# Antibody variants against a DUF3791 protein

The target is a DUF3791 domain-containing protein from Prevotellaceae.

Target sequence: MFSVKDIAEYIVALIAAFANYYQMTEVEAYRYLSSHGAIKVAHDFYDVMHTQSFDDMVQSMASYCRRNGGSL

Starting antibody Fv (each chain numbered sequentially, with H: marking heavy-chain residues, L: light-chain residues and no prefix the target's): VH: QVQLVQSGAEVKKPGSSVKVSCKASGGTMDDYAISWVRQAPGQGLEYLGEVISILPDANYNKKFKGRVTITADKSTSTAYMELSSLRSEDTAVYYCARMNAKRGSGSYSIAYWGQGTMVTVSS VL: DVVMTQSPLSLPVTLGQPASISCRSSQSLSKYLGSNYLNWFQQRPGQSPRRLIYKASNRDSGVPDRFSGSGSGTDFTLKISRVEAEDVGVYYCMQDVQFLYTFGQGTKLEIK

Predicted structure:
Amino acid sequence: MFSVKDIAEYIVALIAAFANYYQMTEVEAYRYLSSHGAIKVAHDFYDVMHTQSFDDMVQSMASYCRRNGGSL
Amino acid sequence: QVQLVQSGAEVKKPGSSVKVSCKASGGTMDDYAISWVRQAPGQGLEYLGEVISILPDANYNKKFKGRVTITADKSTSTAYMELSSLRSEDTAVYYCARMNAKRGSGSYSIAYWGQGTMVTVSS
Amino acid sequence: DVVMTQSPLSLPVTLGQPASISCRSSQSLSKYLGSNYLNWFQQRPGQSPRRLIYKASNRDSGVPDRFSGSGSGTDFTLKISRVEAEDVGVYYCMQDVQFLYTFGQGTKLEIK
């Protein structure tokens, strides 16, 4: 079972990778991902997601957000 | 009680395609990933890829260069693996396997395996 | 790719004696505060693989306590304290620290 700190570190890194990919601030990326449910998905599915590349998971989170009302 | 039931054995000619199904029971498809692993006669295990139904894309072993397509149908709790452009070296038993993907739903790792589907590629 | 190397590849054992199987990875399997992403599977003749150990040392439900897993980083071991006839089969380690998930070559355990 993974600790809360492991999951938090992953989510911070995922937000940073998303911000870099879309050329926005980490605050902007956090707000976008959070408002479209992607942070909860990253928390709930950490065990599988953290084994994937950040490039792939950024694109998957963007796709997830688009299905849940997001414009990016 | 978790069960993974795979479709029956197939005999195929080189150049054709095969699609193996894997029906899962014992929970929502959203909570887990379905992995595909093959084993050629007398050989070891080789990972092909996985699908996680809540995420948009499956992940693949690059060795197969786009010959493998893995999908899931949430309404029937069934995952599929399709292998195209079959060659004789694709003769193998193909297994589906399940791991818990959602935190709190069980141990993260491949835990349950299907019975296997023999695919024989011969002319 | 993370390369997984098992030794020995063939392991003849006398009934009642201990057995030990080594698995080494080309990269550390430790991630995020020390969890080790290494699994052990048993495949009895003619059967699907069965999970024995997950996260290096956790025995799966229904697995006899004569099986134990240990190790960290790049070096892992599966031990059977007293081999029984039903233990015949092939044993695989597998890493799930990063995709592509990869297996060792397998270790065939036989009764001599």
């Amino acid at each position: 079972m993974f600790s809360v700190k492991d999951i938090a570190e992953y989510i911070v890194a995922l937000i940073a990778a998303f911000a870099n990919y879309y050329q926005m601030t980490e605050v902007e990326a956090y707000r976008y991902l959070s408002s479209h449910g992607a942070i909860k998905v990253a928390h709930d599915f950490y065990d599988v997601m953290h084994t994937q590349s950040f490039d792939d998971m950024v694109q998957s989170m963007a796709s997830y957000c688009r299905r849940n009302g997001g414009s990016l | 009680q978790v069960q993974l039931v795979q479709s029956g054995a197939e005999v195929k000619k080189p150049g054709s395609s095969v699609k193996v199904s894997c029906k899962a029971s014992g929970g929502t498809m959203d909570d887990y990933a379905i992995s595909w692993v093959r084993q050629a006669p007398g050989q070891g295990l080789e990972y092909l890829g996985e699908v996680i139904s809540i995420l948009p894309d499956a992940n693949y072993n690059k060795k197969f260069k786009g010959r493998v397509t893995i999908t899931a149908d949430k309404s029937t709790s069934t995952a599929y693996m399709e292998l195209s452009s079959l060659r004789s070296e694709d003769t193998a038993v193909y297994y589906c396997a399940r791991m818990n993907a959602k935190r709190g739903s069980g141990s993260y790792s491949i835990a349950y395996w299907g019975q296997g589907t023999m695919v024989t590629v011969s002319s | 790719d993370v390369v997984m190397t098992q030794s020995p590849l063939s392991l003849p054992v006398t009934l009642g004696q201990p057995a030990s199987i080594s698995c080494r990875s080309s990269q550390s399997l430790s991630k995020y505060l020390g969890s080790n992403y290494l699994n052990w599977f048993q495949q009895r003749p003619g059967q699907s693989p069965r999970r024995l150990i997950y996260k290096a040392s956790n025995r799966d439900s229904g697995v006899p306590d004569r099986f134990s897993g240990s190790g960290s980083g790049t070096d892992f071991t599966l031990k059977i304290s007293r081999v029984e006839a039903e233990d015949v089969g092939v044993y695989y380690c597998m890493q799930d620290v990063q995709f592509l998930y990869t297996f060792g070559q397998g270790t065939k355990l036989e009764i001599k």

All structures and binding outcomes here come from a model's predictions, not from measurements.

## Design 1: H:I54V + H:P56D

In CDR-H2, H:I54 rests against F45 and makes a backbone hydrogen bond to R67, while H:P56 lies against S60 and S63. With valine and aspartate in their places, the model finds the design more likely to bind, and it becomes the parent sequence on which further changes are made.

H:V54 keeps the isoleucine's contacts, and H:D56 just reaches R67. A negative charge near that arginine may help, although the two changes are not tested separately.

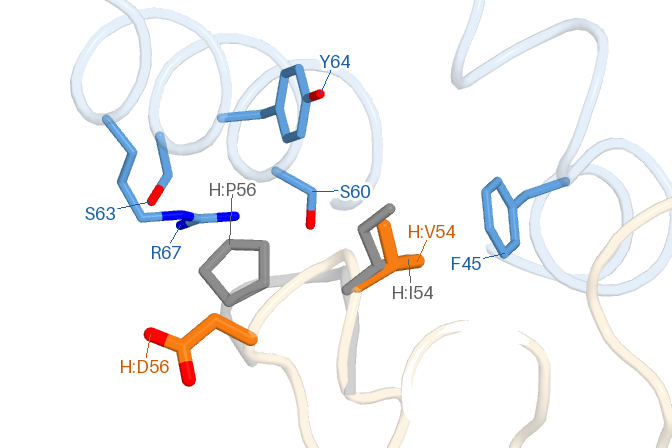
H:I54V + H:P56D near F45, S60, S63 and R67, with old side chains in gray, new ones in orange and target residues in blue. These views use one predicted model apiece and draw its polar contacts as dashes; the text counts only contacts that most of the models share.

## Design 2: H:R103K + L:K31L

H:R103 in CDR-H3 touches I7, hydrogen-bonds to H43 and pairs its backbone with that of D44. L:K31 in CDR-L1 lies on H50 and bonds to its backbone. The predicted chance of binding hardly moves, so the parent sequence stays.

H:K103 retains the backbone bond to D44, and L:L31 still touches H50. The lost bonds to H43 and H50 appear dispensable in this combination.

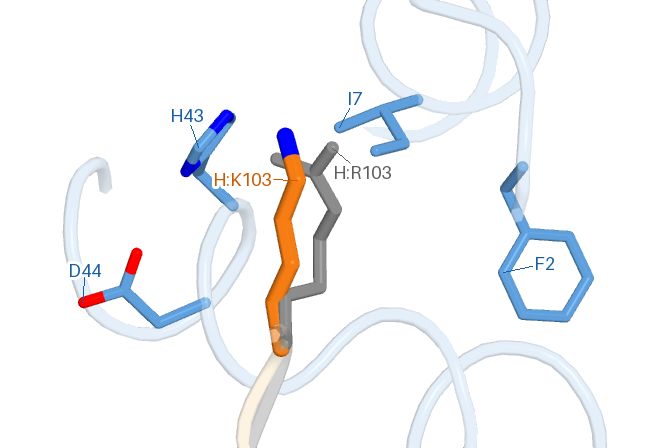
H:R103K with target residues I7, H43 and D44.

## Design 3: H:L55V + L:S35V

H:L55 in CDR-H2 sits against M49 and M57, whereas L:S35 in CDR-L1 has no consistent target partner. By the model, the design with valine at both is far less likely to bind, and it is dropped.

The complex cannot be placed reliably, leaving no new contacts to read. Valine may be too short to reach the methionines, or its branching next to the backbone may disturb either loop.

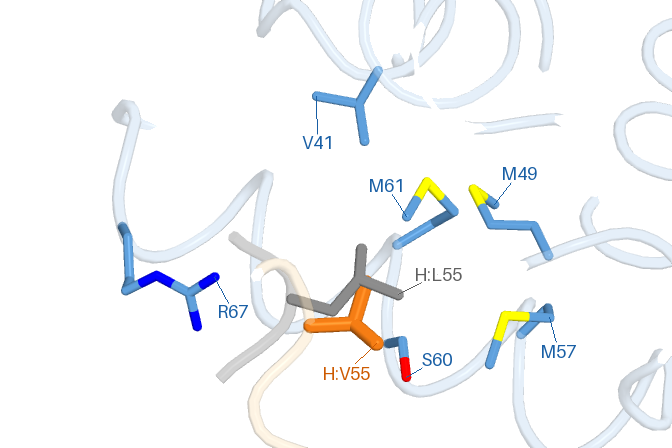
H:L55V with target residues M49, M57 and M61.

## Design 4: L:S35D

This design puts a negative charge at L:S35, which makes no lasting contact with the target. Binding is predicted to be about as likely as before, and serine stays.

The aspartate only grazes M1, probably too peripheral a contact to matter.

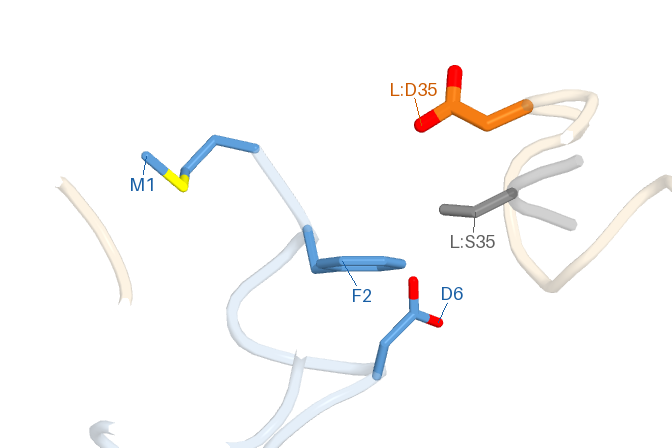
L:S35D with target residues M1, F2 and D6.

## Design 5: L:F99N

L:F99 in CDR-L3 holds T51 through a hydrogen bond between the two backbones. Swapping its ring for a small amide leaves the modelled likelihood of binding about the same, and the change is not kept.

L:N99 preserves that bond, which needs no particular side-chain atoms. Elsewhere, L:Y101 loses its hydrogen bond to T51 while the heavy chain picks up contacts with V48, Q52 and Y64, shifts that may offset each other.

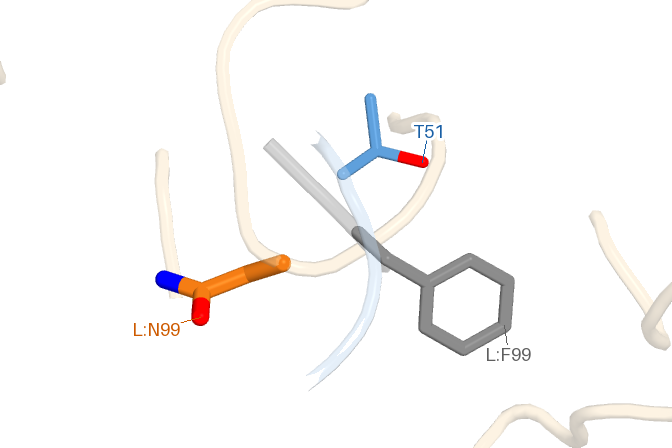
L:F99N beside target T51, with the old binder laid onto the new pose.

## Design 6: L:Q98Y

L:Q98, also in CDR-L3, only brushes T51. Tyrosine here makes the design less likely to bind in the model, so glutamine remains.

The tyrosine touches T51 just as lightly, and the contacts do not explain the decline.

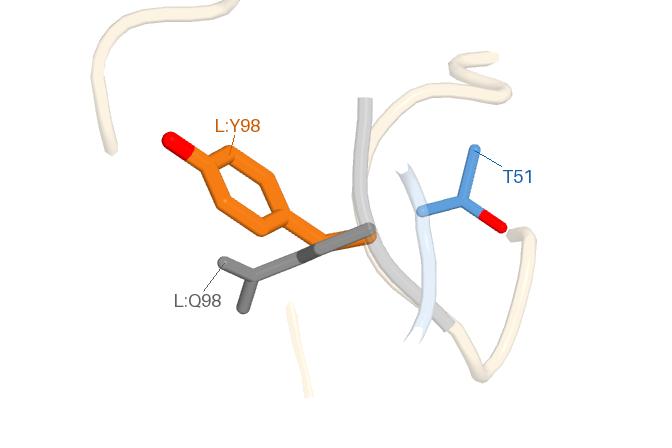
L:Q98Y beside target T51.

## Design 7: L:Y32W

L:Y32 in CDR-L1 lies against D6, Y46 and H50. The model rates the larger tryptophan about equally likely to bind, and the parent sequence is unchanged.

L:W32 spreads across D6, E9, Y10, Y46 and F54 and hydrogen-bonds to Y46, but leaves H50. Covering more of this surface apparently brings no net benefit.

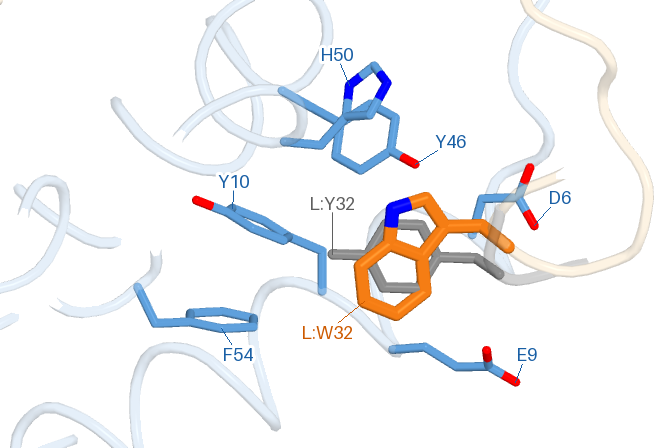
L:Y32W with target residues D6, E9, Y10, Y46, H50 and F54.

## Design 8: H:K102L + H:G104T

Both changes fall in CDR-H3, where H:K102 leans on D44 and F45 and H:G104 has no regular target contact. Binding becomes less likely by the model, and neither change is carried forward.

No dependable arrangement of the complex emerges. Leucine removes a positive charge beside acidic D44, and threonine restricts a backbone that glycine leaves flexible. Either could be responsible.

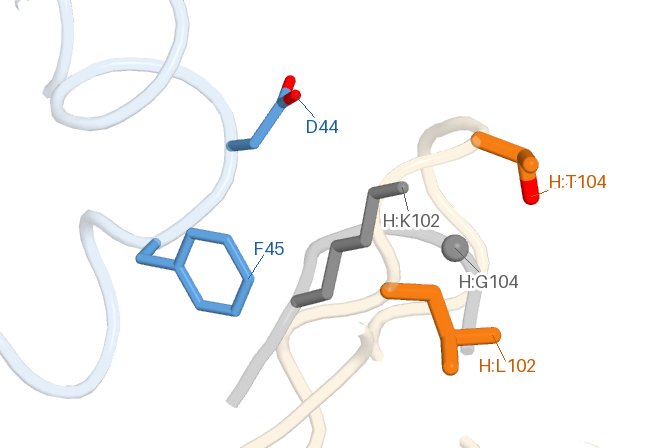
H:K102L + H:G104T with target residues D44 and F45.

## Design 9: L:Y101H

L:Y101 in CDR-L3 both touches T51 and hydrogen-bonds to it. With histidine, the model sees essentially the same chance of binding, and tyrosine is retained.

The smaller ring still meets T51 but loses the bond, which suggests that this bond contributes little.

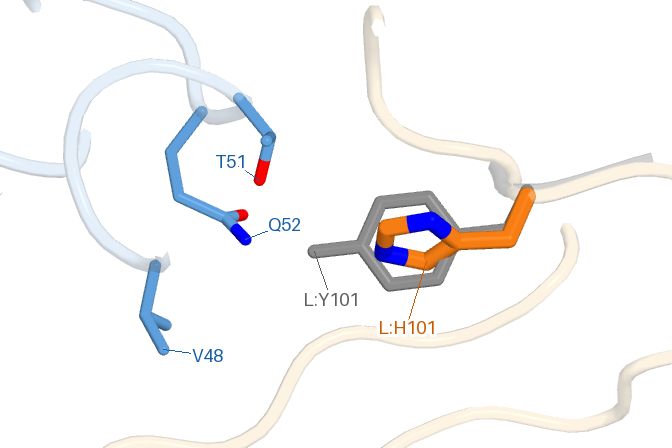
L:Y101H with target residues V48, T51 and Q52.

## Design 10: H:A101R

H:A101 in CDR-H3 nestles against F45 and V48. The arginine design is predicted to be less likely to bind and is set aside.

The model cannot settle on a bound structure. A long, charged side chain plausibly suits this close, hydrophobic spot less well than a methyl group does.

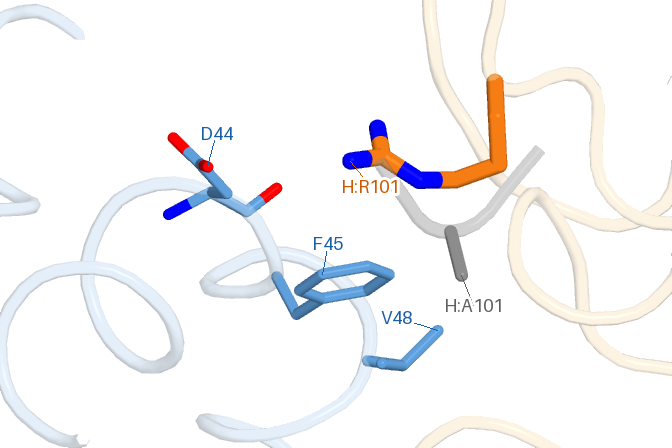
H:A101R near target D44, F45 and V48, with the variant laid onto the earlier design's pose.

## Design 11: H:A101L + L:S35V

Leucine now replaces the alanine beside F45 and V48, and valine replaces the unengaged CDR-L1 serine. The modelled likelihood of binding falls sharply, so the parent sequence stands.

Again the placement is too uncertain to give contacts. Leucine matches the hydrophobic surroundings but may be too bulky. However, L:S35V also appears in the steep decline of design 3, so it could account for much of the loss.

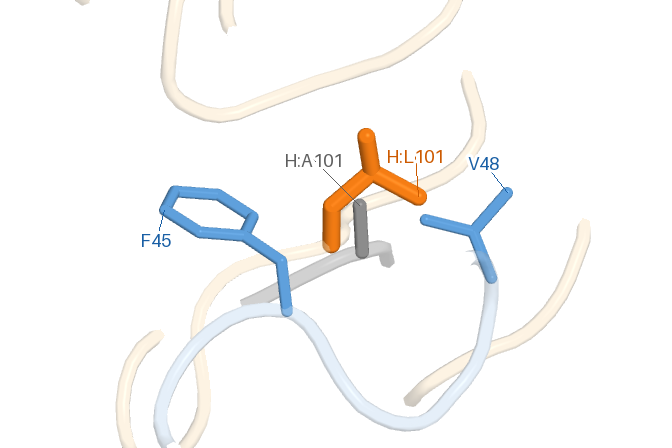
H:A101L with target residues F45 and V48.

## Design 12: L:Y32F + L:L33G

In CDR-L1, L:Y32 contacts D6, Y46 and H50, and L:L33 also touches D6. The changes remove the tyrosine's hydroxyl and the leucine's whole side chain. This design is more likely to bind, by the model, and becomes the parent sequence.

L:F32 now lies against E9, and the backbone of L:G33 hydrogen-bonds to D6. L:Y37 gains a bond to D6 and contact with Y46, while L:K55 in CDR-L2 forms a salt bridge with D47. A trimmer, more flexible loop may let the light chain settle against these acidic residues, though the credit belongs to the pair.

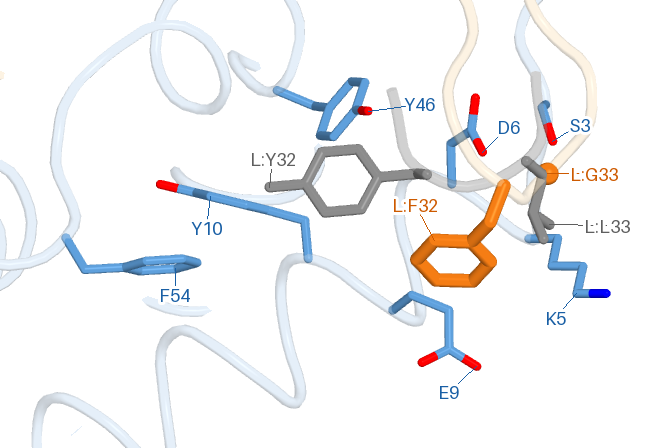
L:Y32F + L:L33G with target residues K5, D6, E9 and Y46.

## Design 13: H:D57I + H:A101Y

H:D57 in CDR-H2 hydrogen-bonds to S60, and in the current parent sequence H:A101 only skims D44. The model judges the double change less likely to bind, and it is discarded.

H:I57 gives up the bond for faint contact with Q52 and M57. H:Y101 reaches F45 and V48, but H:N100 loses V48 and H:K102 loses D44. Crowding in CDR-H3 would fit the other enlargements of H:A101, although the isoleucine may also contribute.

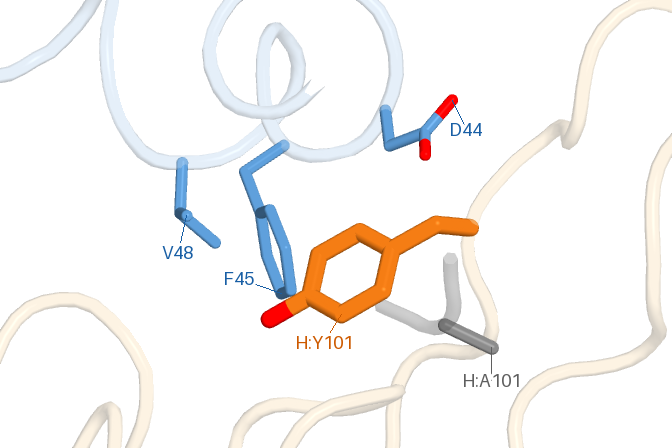
H:A101Y with target residues D44, F45 and V48.

## Design 14: H:L55F + H:K102R

H:L55 touches M49 and makes a backbone bond to R67, while H:K102 lies along D44 and F45. Enlarging both lowers the predicted chance of binding, and the parent sequence is kept.

H:F55 contacts V41, M49 and M61, and H:R102 keeps F45 but not D44. The bonds from H:V54 to R67 and from L:Y37 to D6 disappear. Extra bulk at either site may shift the antibody enough to disturb both chains' contacts.

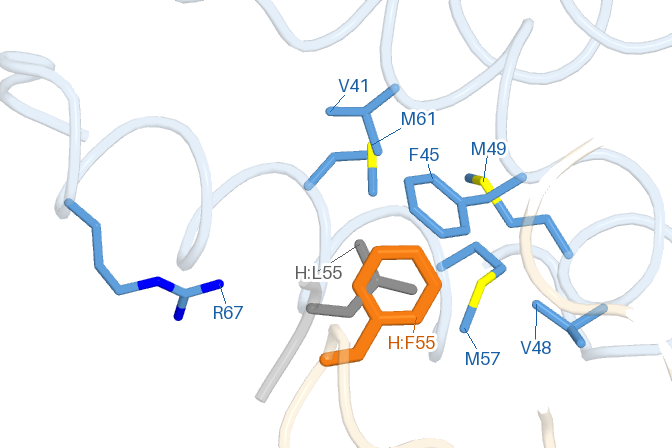
H:L55F with target residues V41, M49, M61 and R67.

## Design 15: H:D30I + L:F99V

H:D30 in CDR-H1 makes glancing contact with F45, and L:F99 shares its backbone bond with T51. By the model, this design is much less likely to bind, and neither change survives.

Both local contacts persist, and L:V99 adds Q52. Farther away, the backbone bonds from H:V54 to R67 and from L:G33 to D6 are lost. This suggests an altered overall fit, but the contacts at the changed sites do not explain so large a decline.

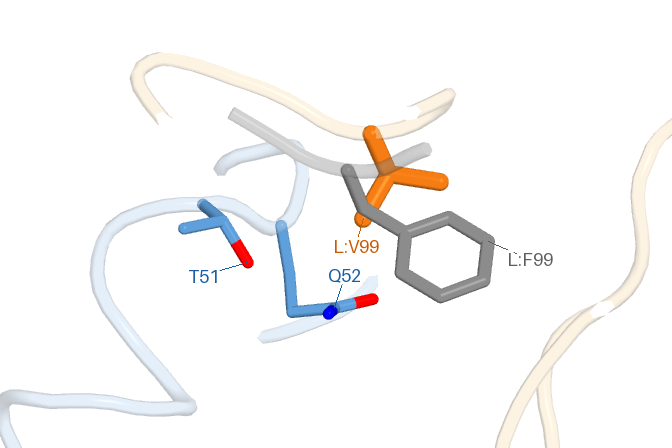
L:F99V with target residues T51 and Q52.

## Design 16: H:D57Y

Tyrosine replaces the CDR-H2 aspartate that hydrogen-bonds to S60. The model finds this design far more likely to bind, and it becomes the parent sequence.

H:Y57 lies against Q52, D56 and M57 and hydrogen-bonds to Q52 and D56. Nearby, H:L55 gains M57 and loses its backbone bond to R67. Tyrosine probably suits this mixed surface because it offers both a ring for packing and a polar tip. Removing a negative charge near target D56 may also help, although isoleucine does that too, alongside another change, in design 13.

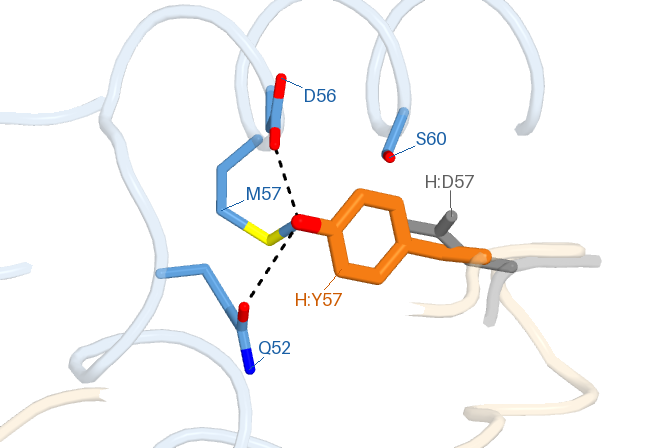
H:D57Y with target residues Q52, D56, M57 and S60.

## Design 17: L:G33D + L:Y101R

L:G33 bonds to D6 through its backbone, and L:Y101 touches and hydrogen-bonds to T51. Placing charges at both makes binding less likely in the model, so the parent sequence stays.

L:D33 contacts F2 instead of D6, L:Y37 loses its own bond to D6, and L:R101 finds no stable partner. Repulsion between the new aspartate and D6 is one plausible cause, and lost packing at T51 is another.

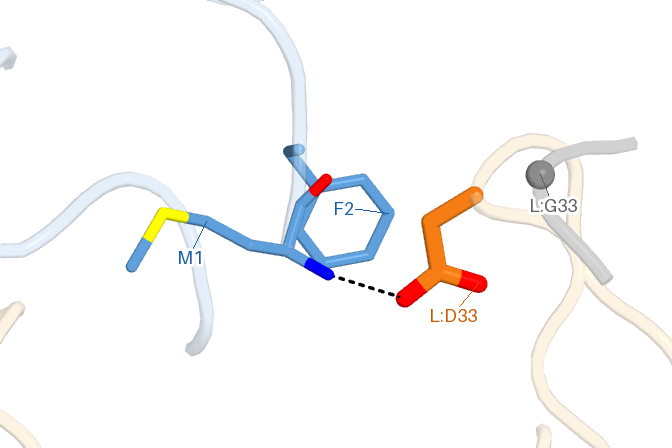
L:G33D near target M1 and F2, with the old binder laid onto the new pose.

## The resulting sequence

Design 16 is the best overall and is predicted to be far more likely to bind than the start. It carries H:I54V + H:P56D + H:D57Y + L:Y32F + L:L33G, and its interface is modelled with confidence.

Final sequence: VH: QVQLVQSGAEVKKPGSSVKVSCKASGGTMDDYAISWVRQAPGQGLEYLGEVISVLDYANYNKKFKGRVTITADKSTSTAYMELSSLRSEDTAVYYCARMNAKRGSGSYSIAYWGQGTMVTVSS VL: DVVMTQSPLSLPVTLGQPASISCRSSQSLSKFGGSNYLNWFQQRPGQSPRRLIYKASNRDSGVPDRFSGSGSGTDFTLKISRVEAEDVGVYYCMQDVQFLYTFGQGTKLEIK

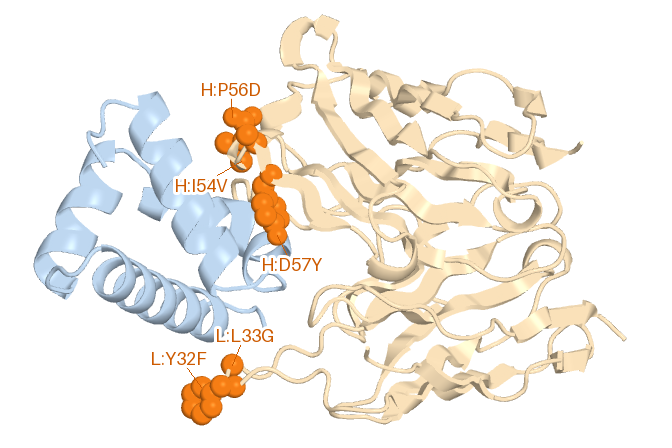
The whole final complex, with the target in pale blue, the binder in pale orange and side chains that differ from the start as orange spheres.

## What this target wants from a binder

In CDR-H2, the predictions most clearly favor tyrosine at H:57, combining packing and hydrogen bonding across Q52, D56 and M57. Around it they favor medium-sized hydrophobic residues, with H:V54 on F45 and Y64 and H:L55 on M49 and M57. Target R67 takes a backbone bond from H:V54 and a salt bridge from acidic H:D56. H:E50 and H:N59 also bond to Q52, and H:I52 touches V48, but these three are untested.

In CDR-H3, the favored arrangement keeps H:A101 small, with H:N100 on V48 and the basic H:K102 and H:R103 beside D44.

On the light chain, the predictions favor L:F32 with L:G33, an arrangement in which L:G33 and L:Y37 bond to D6 and L:K55 pairs with D47. Target T51 is met by the backbone of L:F99 and a ring at L:101, either tyrosine or histidine.

The predictions argue against arginine at H:101, probably other large residues there, and tyrosine at L:98. L:S35V, replacements of H:L55 or H:K102, H:D30I + L:F99V and L:G33D + L:Y101R are also best avoided, though the evidence comes only from paired changes. Broader contact alone, as with L:Y32W, does not make predicted binding more likely.